Mutating a nanobody against the growth inhibitor PemK

A surface that mixes greasy and polar groups poses a chemical problem: a binder must cover the hydrocarbon closely without stranding charges or hydrogen-bonding groups away from water. Our site, on the growth inhibitor PemK from an unclassified Devosia, was of this kind, with leucines and methionines lying among acidic side chains and exposed backbone.

The target sequence, possibly one domain of the protein: MKRGDIVTTAMQGDYGKPRPALIVQSDTFGETDSVMLLLITSTLERASLLRVDMAPSAANGLRKPSQVQIDRLMTTRRERIGPVVGTAGEQVMTEIDRQLLSFLSLEL

The starting nanobody: QVQLQESGGGLVQAGGSLRLSCAASGRTSNLLLMGWFRKAPGKEREFVAAILGLSGRIYYADSVKGRFAFSRDNAKNTVYLQMNSLKPEDTAVYYCVASGMEPPDEDMSQIRRYWGQGTQVTVSS

Modelled complex:
């Protein structure tokens, strides 16, 4: 699994049900016991500053219109990560970087 | 906890160059971003340049592209900002900034932002 992969994961505090998530950790940071990811939801919010839209496709493996939640950056253990169901693609990852740069740098 | 130490500011003539350094110490393994902001009198704080650790990509504000060069020395946990072709409008206090996840092992990690004390850059005409 690598940056840009969409996986399923069981997150604590999410009632244990699997959720889609986007791997955002660069391969240049090496392999660790934990992986950084952003949660994906199909509970859509319009005009959200902290959401990146993802339409379902064969490439990304999503079944429903979904959004990446920019403010839900988290770590989890690799053993909690389920199968890779697809990839987000370059255009989505570029937008994720732009939004993360803004989010990570704005709170003063 | 992360501590940032800036250096390299000063007074320079227009067209000149300066190199800023920012060394990070402490719990640096979970840094997600390191970079530079600047604050000029009467202006809002402005993004200058940063590396996003998640992607490894370097980003520049449009106002400095082609004139400033960002680099990183991972062995020293240090980032640099080479500032060339300086203009009077580059006059500002330059702040090193870093963001990281803390505590690192929680499922719902918190983003922490760290700022240096700032270093003055003054460009005379």
């Amino acid at each position: 699994m690598k940056r840009g992969d969409i996986v399923t994961t069981a997150m604590q505090g999410d009632y244990g049900k699997p959720r889609p998530a986007l791997i955002v950790q660069s391969d240049t940071f090496g392999e660790t016991d934990s992986v950084m990811l952003l949660l994906i939801t199909s509970t859509l919010e319009r005009a959200s500053l902290l959401r990146v839209d993802m339409a379902p496709s064969a490439a990304n493996g999503l079944r429903k219109p979904s959004q990446v939640q920019i403010d839900r950056l988290m770590t989890t253990r690799r053993e909690r990560i389920g199968p890779v169901v697809g990839t987000a693609g370059e255009q989505v990852m570029t937008e994720i970087d732009r939004q993360l740069l803004s989010f990570l740098s704005l709170e003063l | 906890q992360v501590q940032l130490q800036e250096s390299g500011g000063g007074l320079v003539q227009a067209g000149g160059s300066l190199r800023l350094s920012c060394a990070a110490s402490g719990r640096t393994s979970n840094l997600l971003l390191m970079g530079w902001f600047r604050k000029a009198p009467g202006k809002e704080r402005e993004f200058v340049a940063a590396i996003l650790g998640l992607s490894g990509r370097i980003y520049y504000a449009d106002s400095v592209k082609g004139r400033f060069a960002f680099s990183r020395d991972n062995a020293k946990n240090t980032v640099y900002l080479q500032m060339n072709s300086l203009k009077p409008e580059d006059t500002a206090v330059y702040y090193c900034v870093a963001s990281g996840m803390e505590p690192p092992d929680e499922d719902m990690s918190q983003i922490r932002r760290y700022w240096g004390q700032g270093t003055q850059v003054t460009v005379s005409s």

All structures and outcomes here were predicted by modelling, and none was checked by experiment. Residues are numbered sequentially along each chain, not by an antibody scheme. A script chose the mutations, all in the binder, and each variant was compared with the template, the best design up to that point.

1. Leu33Tyr, in CDR1, reduced predicted binding. The leucine had rested against the target's helical Leu104. The variant could not be placed reliably, so a poor fit of the larger ring was only a guess.

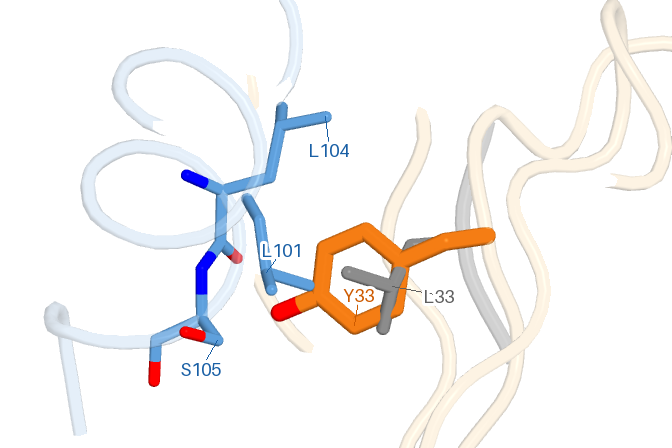
Leu33Tyr overlaid on the earlier pose near target Leu101 and Leu104, with the old side chain gray, the new one orange and target residues blue. Each close-up shows one of several predicted models, with close polar atoms joined by dashes; the discussion ignores those that don't recur across predictions.

2. Tyr59Leu, in CDR2, left predicted binding essentially unchanged. The tyrosine had hydrogen-bonded to target Asp97 and covered target Leu101. Leucine cannot make that side-chain bond, but its pose was too uncertain to show what, if anything, compensated.

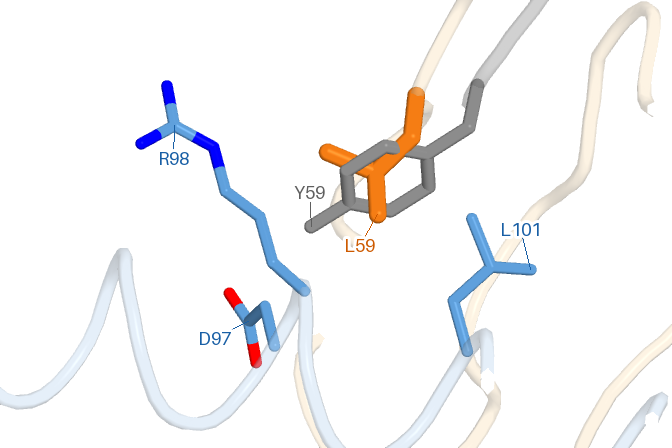
Tyr59Leu with target Asp97, Arg98 and Leu101.

3. With Ser109Met, in CDR3, the calculation showed no real preference. Serine had grazed target Leu73 and Thr75, and methionine grazed only Leu73, while binder Met101 lost touch with Thr75. The extra hydrocarbon apparently found little to cover.

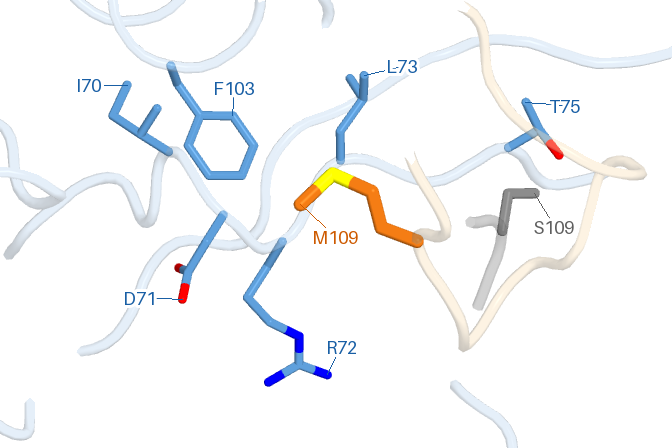
Ser109Met near target Leu73, Thr75 and Phe103.

4. Arg113His, in CDR3, improved predicted binding. Arginine had formed a salt bridge with target Glu107 and hydrogen bonds to the backbone of target Phe103 and Leu104. Histidine gave these up, hydrogen-bonding to Glu107 and lying against it and target Leu108. Binder Arg45 and Arg57 gained hydrogen bonds to the target's Leu108 backbone and Thr94, respectively, while binder Asp107 left target Gln12. A compact ring may have suited this helix end better, and the variant became the template.

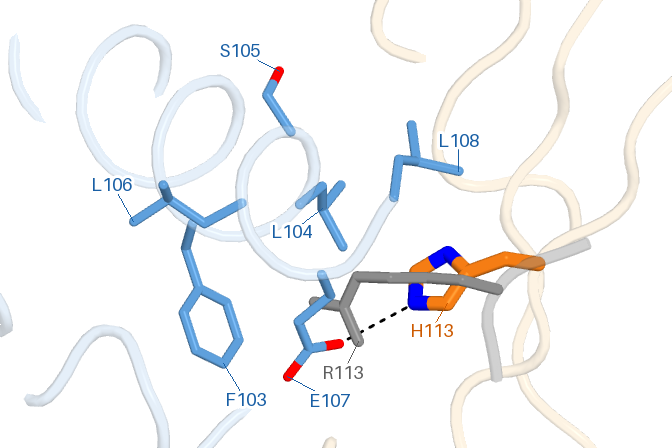
Arg113His with target Phe103, Leu104, Glu107 and Leu108.

5. Predicted binding held steady with Met101Leu, in CDR3. Both side chains covered the target's strand residues Met36 and Leu73, although binder Leu32 lost contact with Met36. Either flexible or branched hydrocarbon seemed acceptable here.

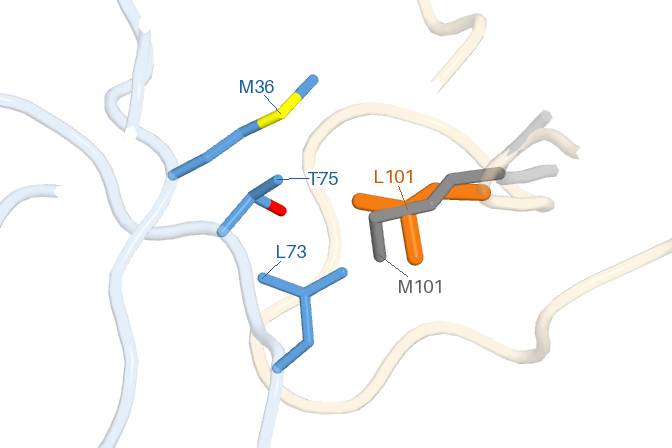
Met101Leu with target Met36, Leu73 and Thr75.

6. Met108Ser, also in CDR3, was neutral in silico. Methionine had leaned on target Asp71 and Phe103, whereas serine made no lasting contact, and binder Arg57 lost its bond to target Thr94. These interactions evidently counted for little.

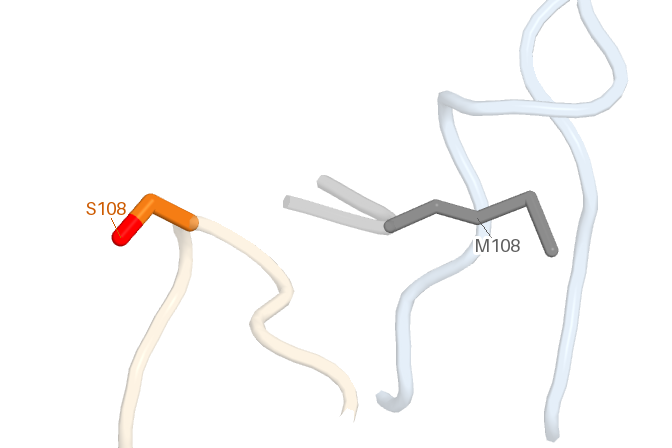
Met108Ser, with the old binder overlaid on the new pose and no target residue near enough to draw.

7. The calculation disfavored Leu32Trp, in CDR1. Tryptophan reached the same target residues as leucine: Met36, Leu73 and Leu104. However, binder Leu33 came off target Leu104, binder His113 stopped packing against target Glu107, and the Arg57 bond disappeared. The bulky indole probably displaced its neighbors.

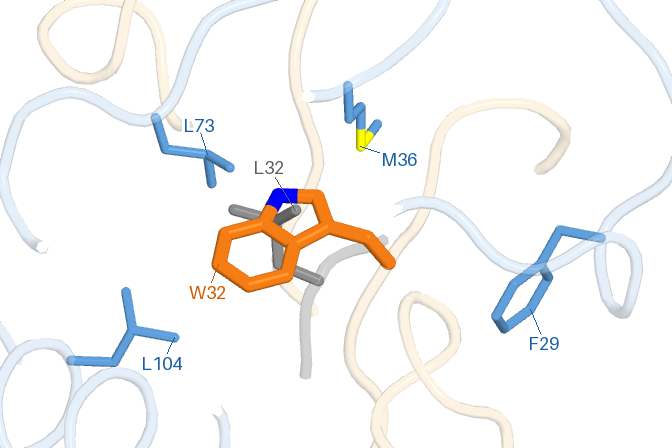
Leu32Trp among target Met36, Leu73 and Leu104.

8. Leu54Ser, in CDR2, made little difference to predicted binding. Leucine had covered target Val24 and Met36 and paired its backbone with target Ser26. Serine lost Met36, kept the other two and added hydrogen bonds involving target Arg3, Ser26 and Asp97, although the binder's Arg57 bond was lost. Polar contacts may have repaid the missing hydrocarbon.

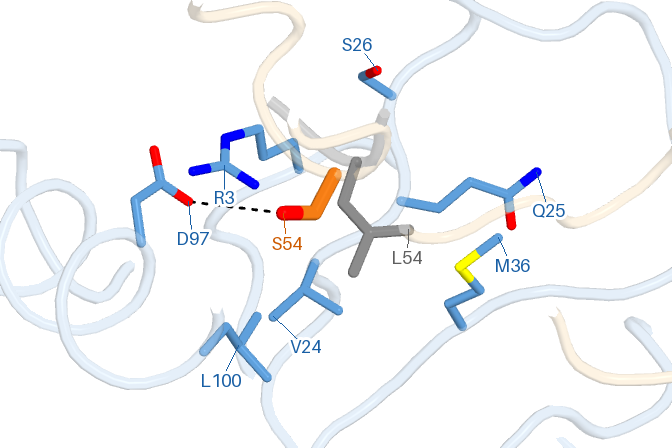
Leu54Ser with target Arg3, Val24, Ser26, Met36 and Asp97.

9. Leu54Ala underperformed in silico. Alanine still touched target Val24 but lost Met36, and a backbone hydrogen bond to target Gln25 replaced the pairing with Ser26. With neither leucine's reach nor serine's hydroxyl, it presumably could not make up the loss.

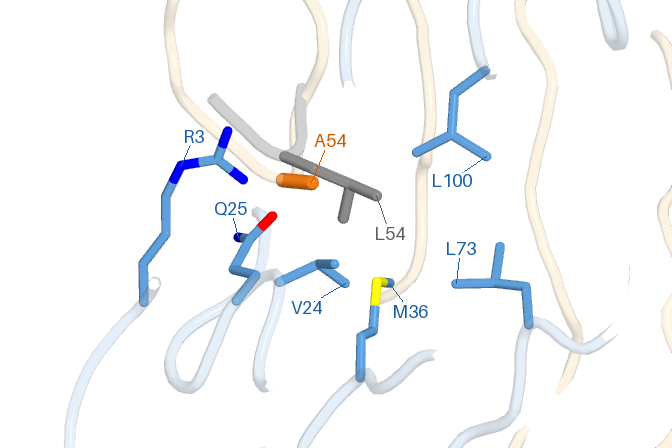
Leu54Ala with target Val24, Gln25 and Met36.

10. For Asp107Glu, in CDR3, predicted binding was about the same. Aspartate had only brushed target Asp71 and Leu73, and the longer glutamate settled against target Met11 and Met74. Moving the acid brought no evident benefit.

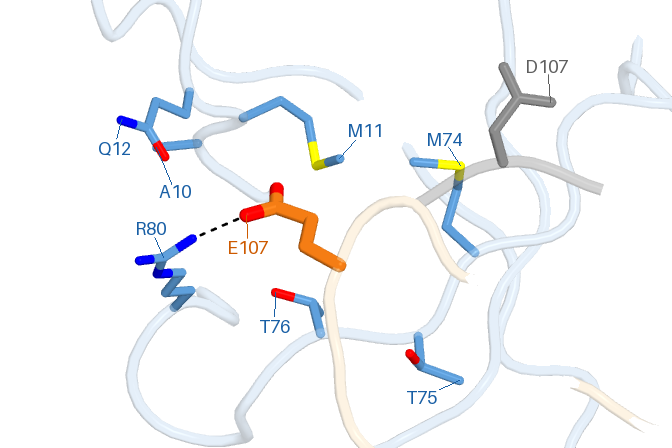
Asp107Glu near target Met11 and Met74, with the old binder overlaid on the new pose.

11. Gly53Arg, in CDR2, lowered predicted binding. Glycine had scarcely met the target's helical Phe29, while arginine lay against it. Binder Leu54 also gained target Leu73, and binder His113 bonded to the backbone of target Glu107. These added contacts did not explain the decline.

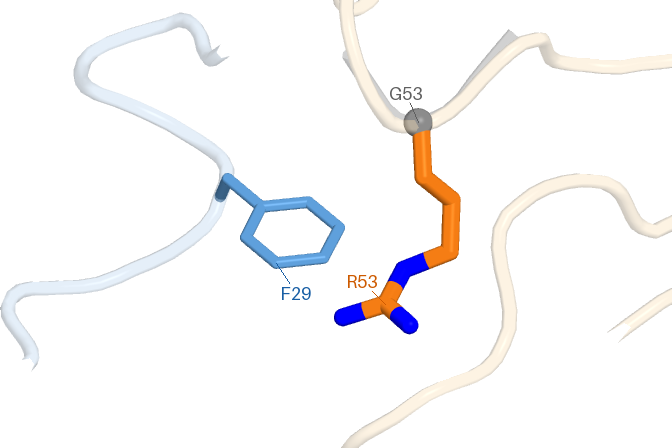
Gly53Arg beside target Phe29.

12. Asn30Tyr, in CDR1, outperformed the template in silico. Asparagine had only skimmed target Met36. Tyrosine spread across target Thr32, Met36 and Thr75 and hydrogen-bonded to the backbone of target Ser34, while binder Leu54 gained contact with target Phe29 and another bond to Ser26. A ring tipped with a hydroxyl plausibly matched this partly polar patch, and the mutation was carried forward.

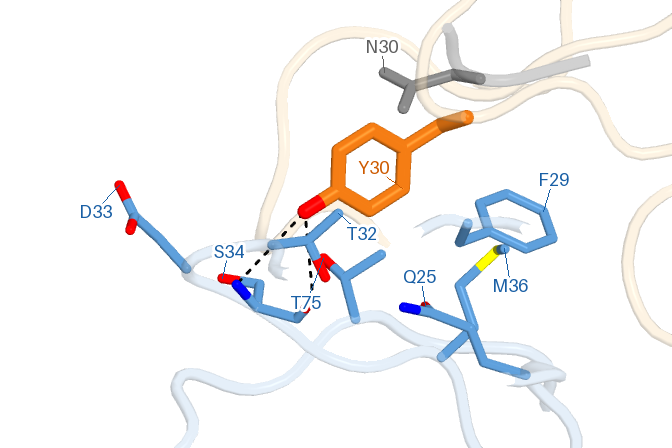
Asn30Tyr with target Thr32, Ser34, Met36 and Thr75.

13. Gly100Tyr, in CDR3, was favored by the calculation. Neither residue touched the target consistently, but at target Thr75, packing by binder Pro104 replaced a backbone hydrogen bond from binder Asp105. The effect may have been indirect, through the shape or stiffness of the loop. This variant became the template.

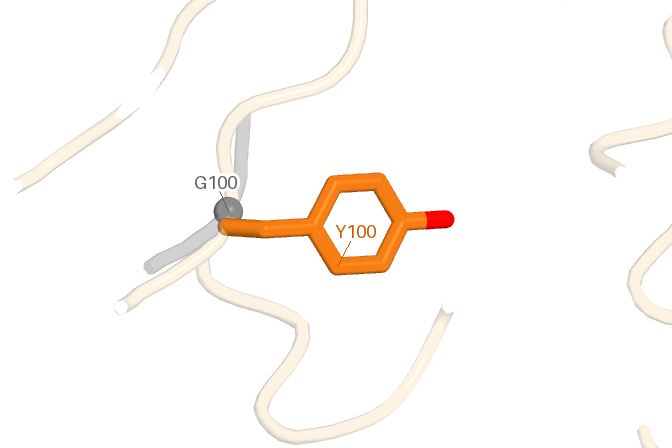
Gly100Tyr, with no target residue near enough to draw.

14. Predicted binding fell sharply with Gly53Phe, in CDR2. Like glycine, the ring made only glancing contact with target Ser26 and Phe29, and neighboring binder Leu54 lost one bond to Ser26. Taken with the arginine result, this suggested that the loop needed glycine's small size or backbone freedom.

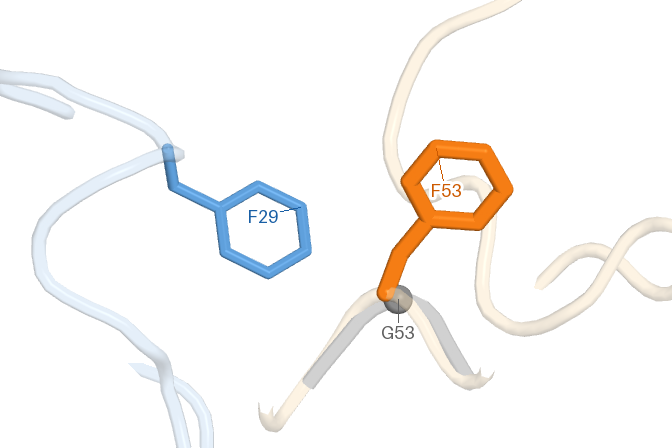
Gly53Phe beside target Phe29.

15. Leu54Arg was strongly disfavored by the calculation. Arginine touched only target Gln25, abandoning Val24, Met36 and the hydrogen bonds to Ser26. Binder Met101 gained target Met74, but binder Pro104 left target Thr75. A long, charged side chain probably could not occupy the space that accepted leucine or serine.

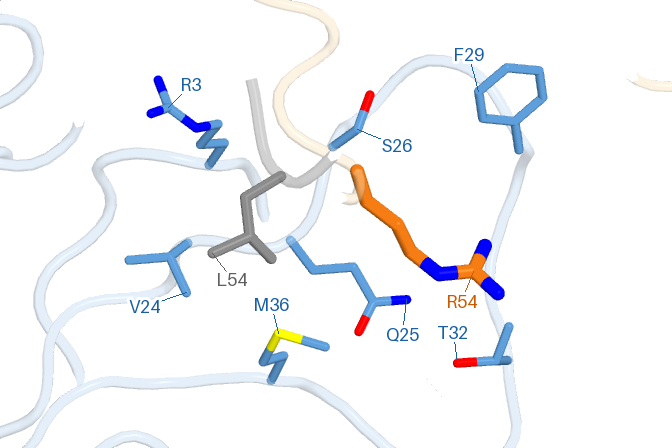
Leu54Arg with target Val24, Gln25, Ser26 and Met36.

16. Leu31His, in CDR1, reduced predicted binding. Leucine had lightly touched target Phe29 and Met36. Histidine sat more firmly on Phe29, but binder Leu32 lost Met36, so the new contact may have come at its neighbor's expense.

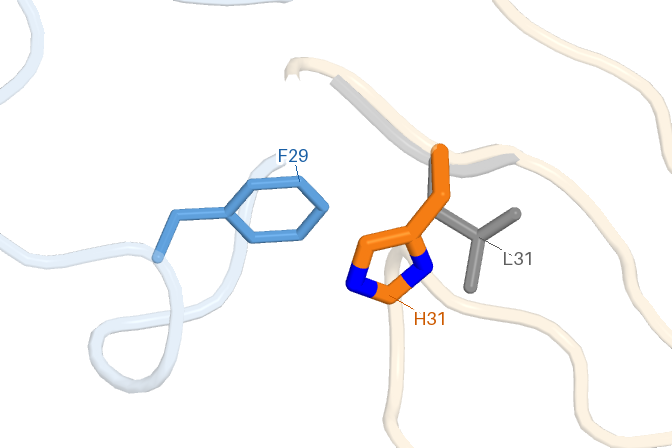
Leu31His beside target Phe29.

17. Leu33Val, in CDR1, underperformed in silico. Valine retained contact with target Leu104, while binder Pro104 slipped off target Thr75. With both larger tyrosine and smaller valine disfavored, leucine's particular shape seemed to matter.

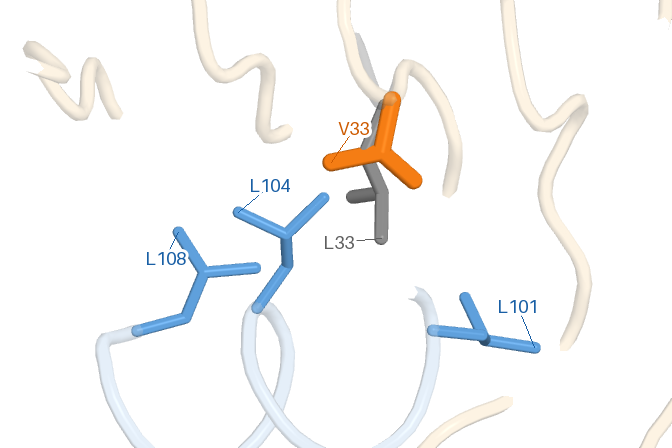
Leu33Val with target Leu101, Leu104 and Leu108.

18. Glu106Gly, in CDR3, left predicted binding roughly level. The salt bridge to target Arg80 vanished, but glycine hydrogen-bonded through its backbone to target Thr75. Binder Pro104 traded packing for a hydrogen bond at Thr75, and binder Met108 met target Asp71 and paired with the backbone of target Leu73. These gains may have offset the lost charge pair.

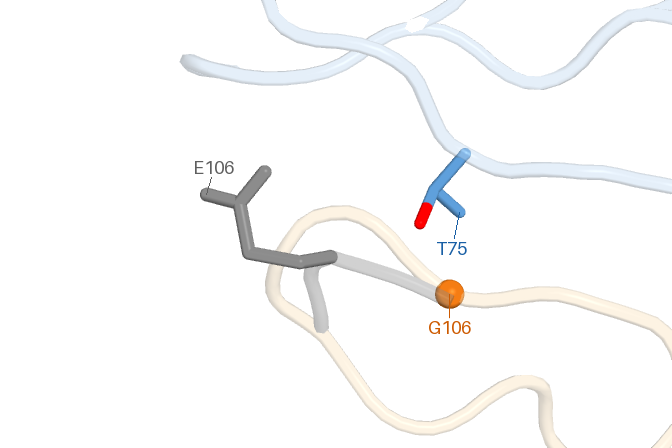
Glu106Gly at target Thr75, with the old binder overlaid on the new pose.

The best design was Asn30Tyr/Gly100Tyr/Arg113His, from variant 13. Its predicted binding was greatly improved over the start, although the modelled interface carried only moderate confidence.

Its sequence: QVQLQESGGGLVQAGGSLRLSCAASGRTSYLLLMGWFRKAPGKEREFVAAILGLSGRIYYADSVKGRFAFSRDNAKNTVYLQMNSLKPEDTAVYYCVASYMEPPDEDMSQIRHYWGQGTQVTVSS

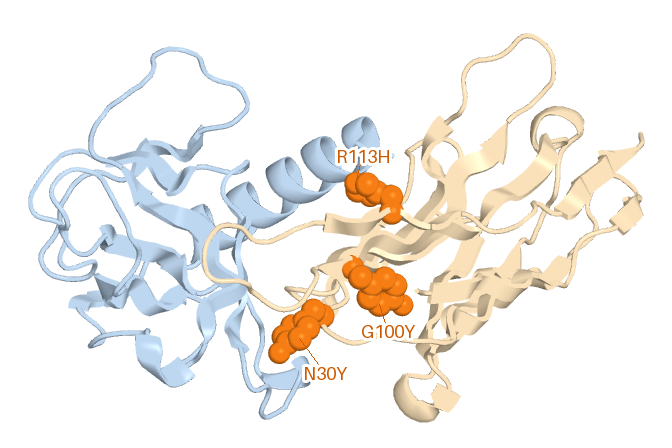
The final complex, with the target pale blue, the binder pale orange and the mutated side chains as orange spheres.

What did this target want? The predictions favored moderately sized aliphatic side chains over its Met36, Leu73 and Leu104: leucine at binder positions 32 and 33, and methionine or leucine at 101. Binder position 54, beside target Val24 and Ser26, accepted leucine or a hydrogen-bonding serine. The binder's framework Phe37, Phe47 and Trp115 covered the target's helix end from Leu101 to Leu108, but were never varied.

Around that core, the calculation preferred rings able to hydrogen-bond, with binder Tyr30 at the target's Ser34 backbone and binder His113 at target Glu107. It also favored binder Tyr100, away from direct contact. The salt bridges to target Glu107 and Arg80 could be exchanged for other contacts without predicted cost. The changes to avoid, by these predictions, were large side chains in place of binder Gly53, aromatic rings at 31 to 33, valine at 33, and alanine or especially arginine at 54.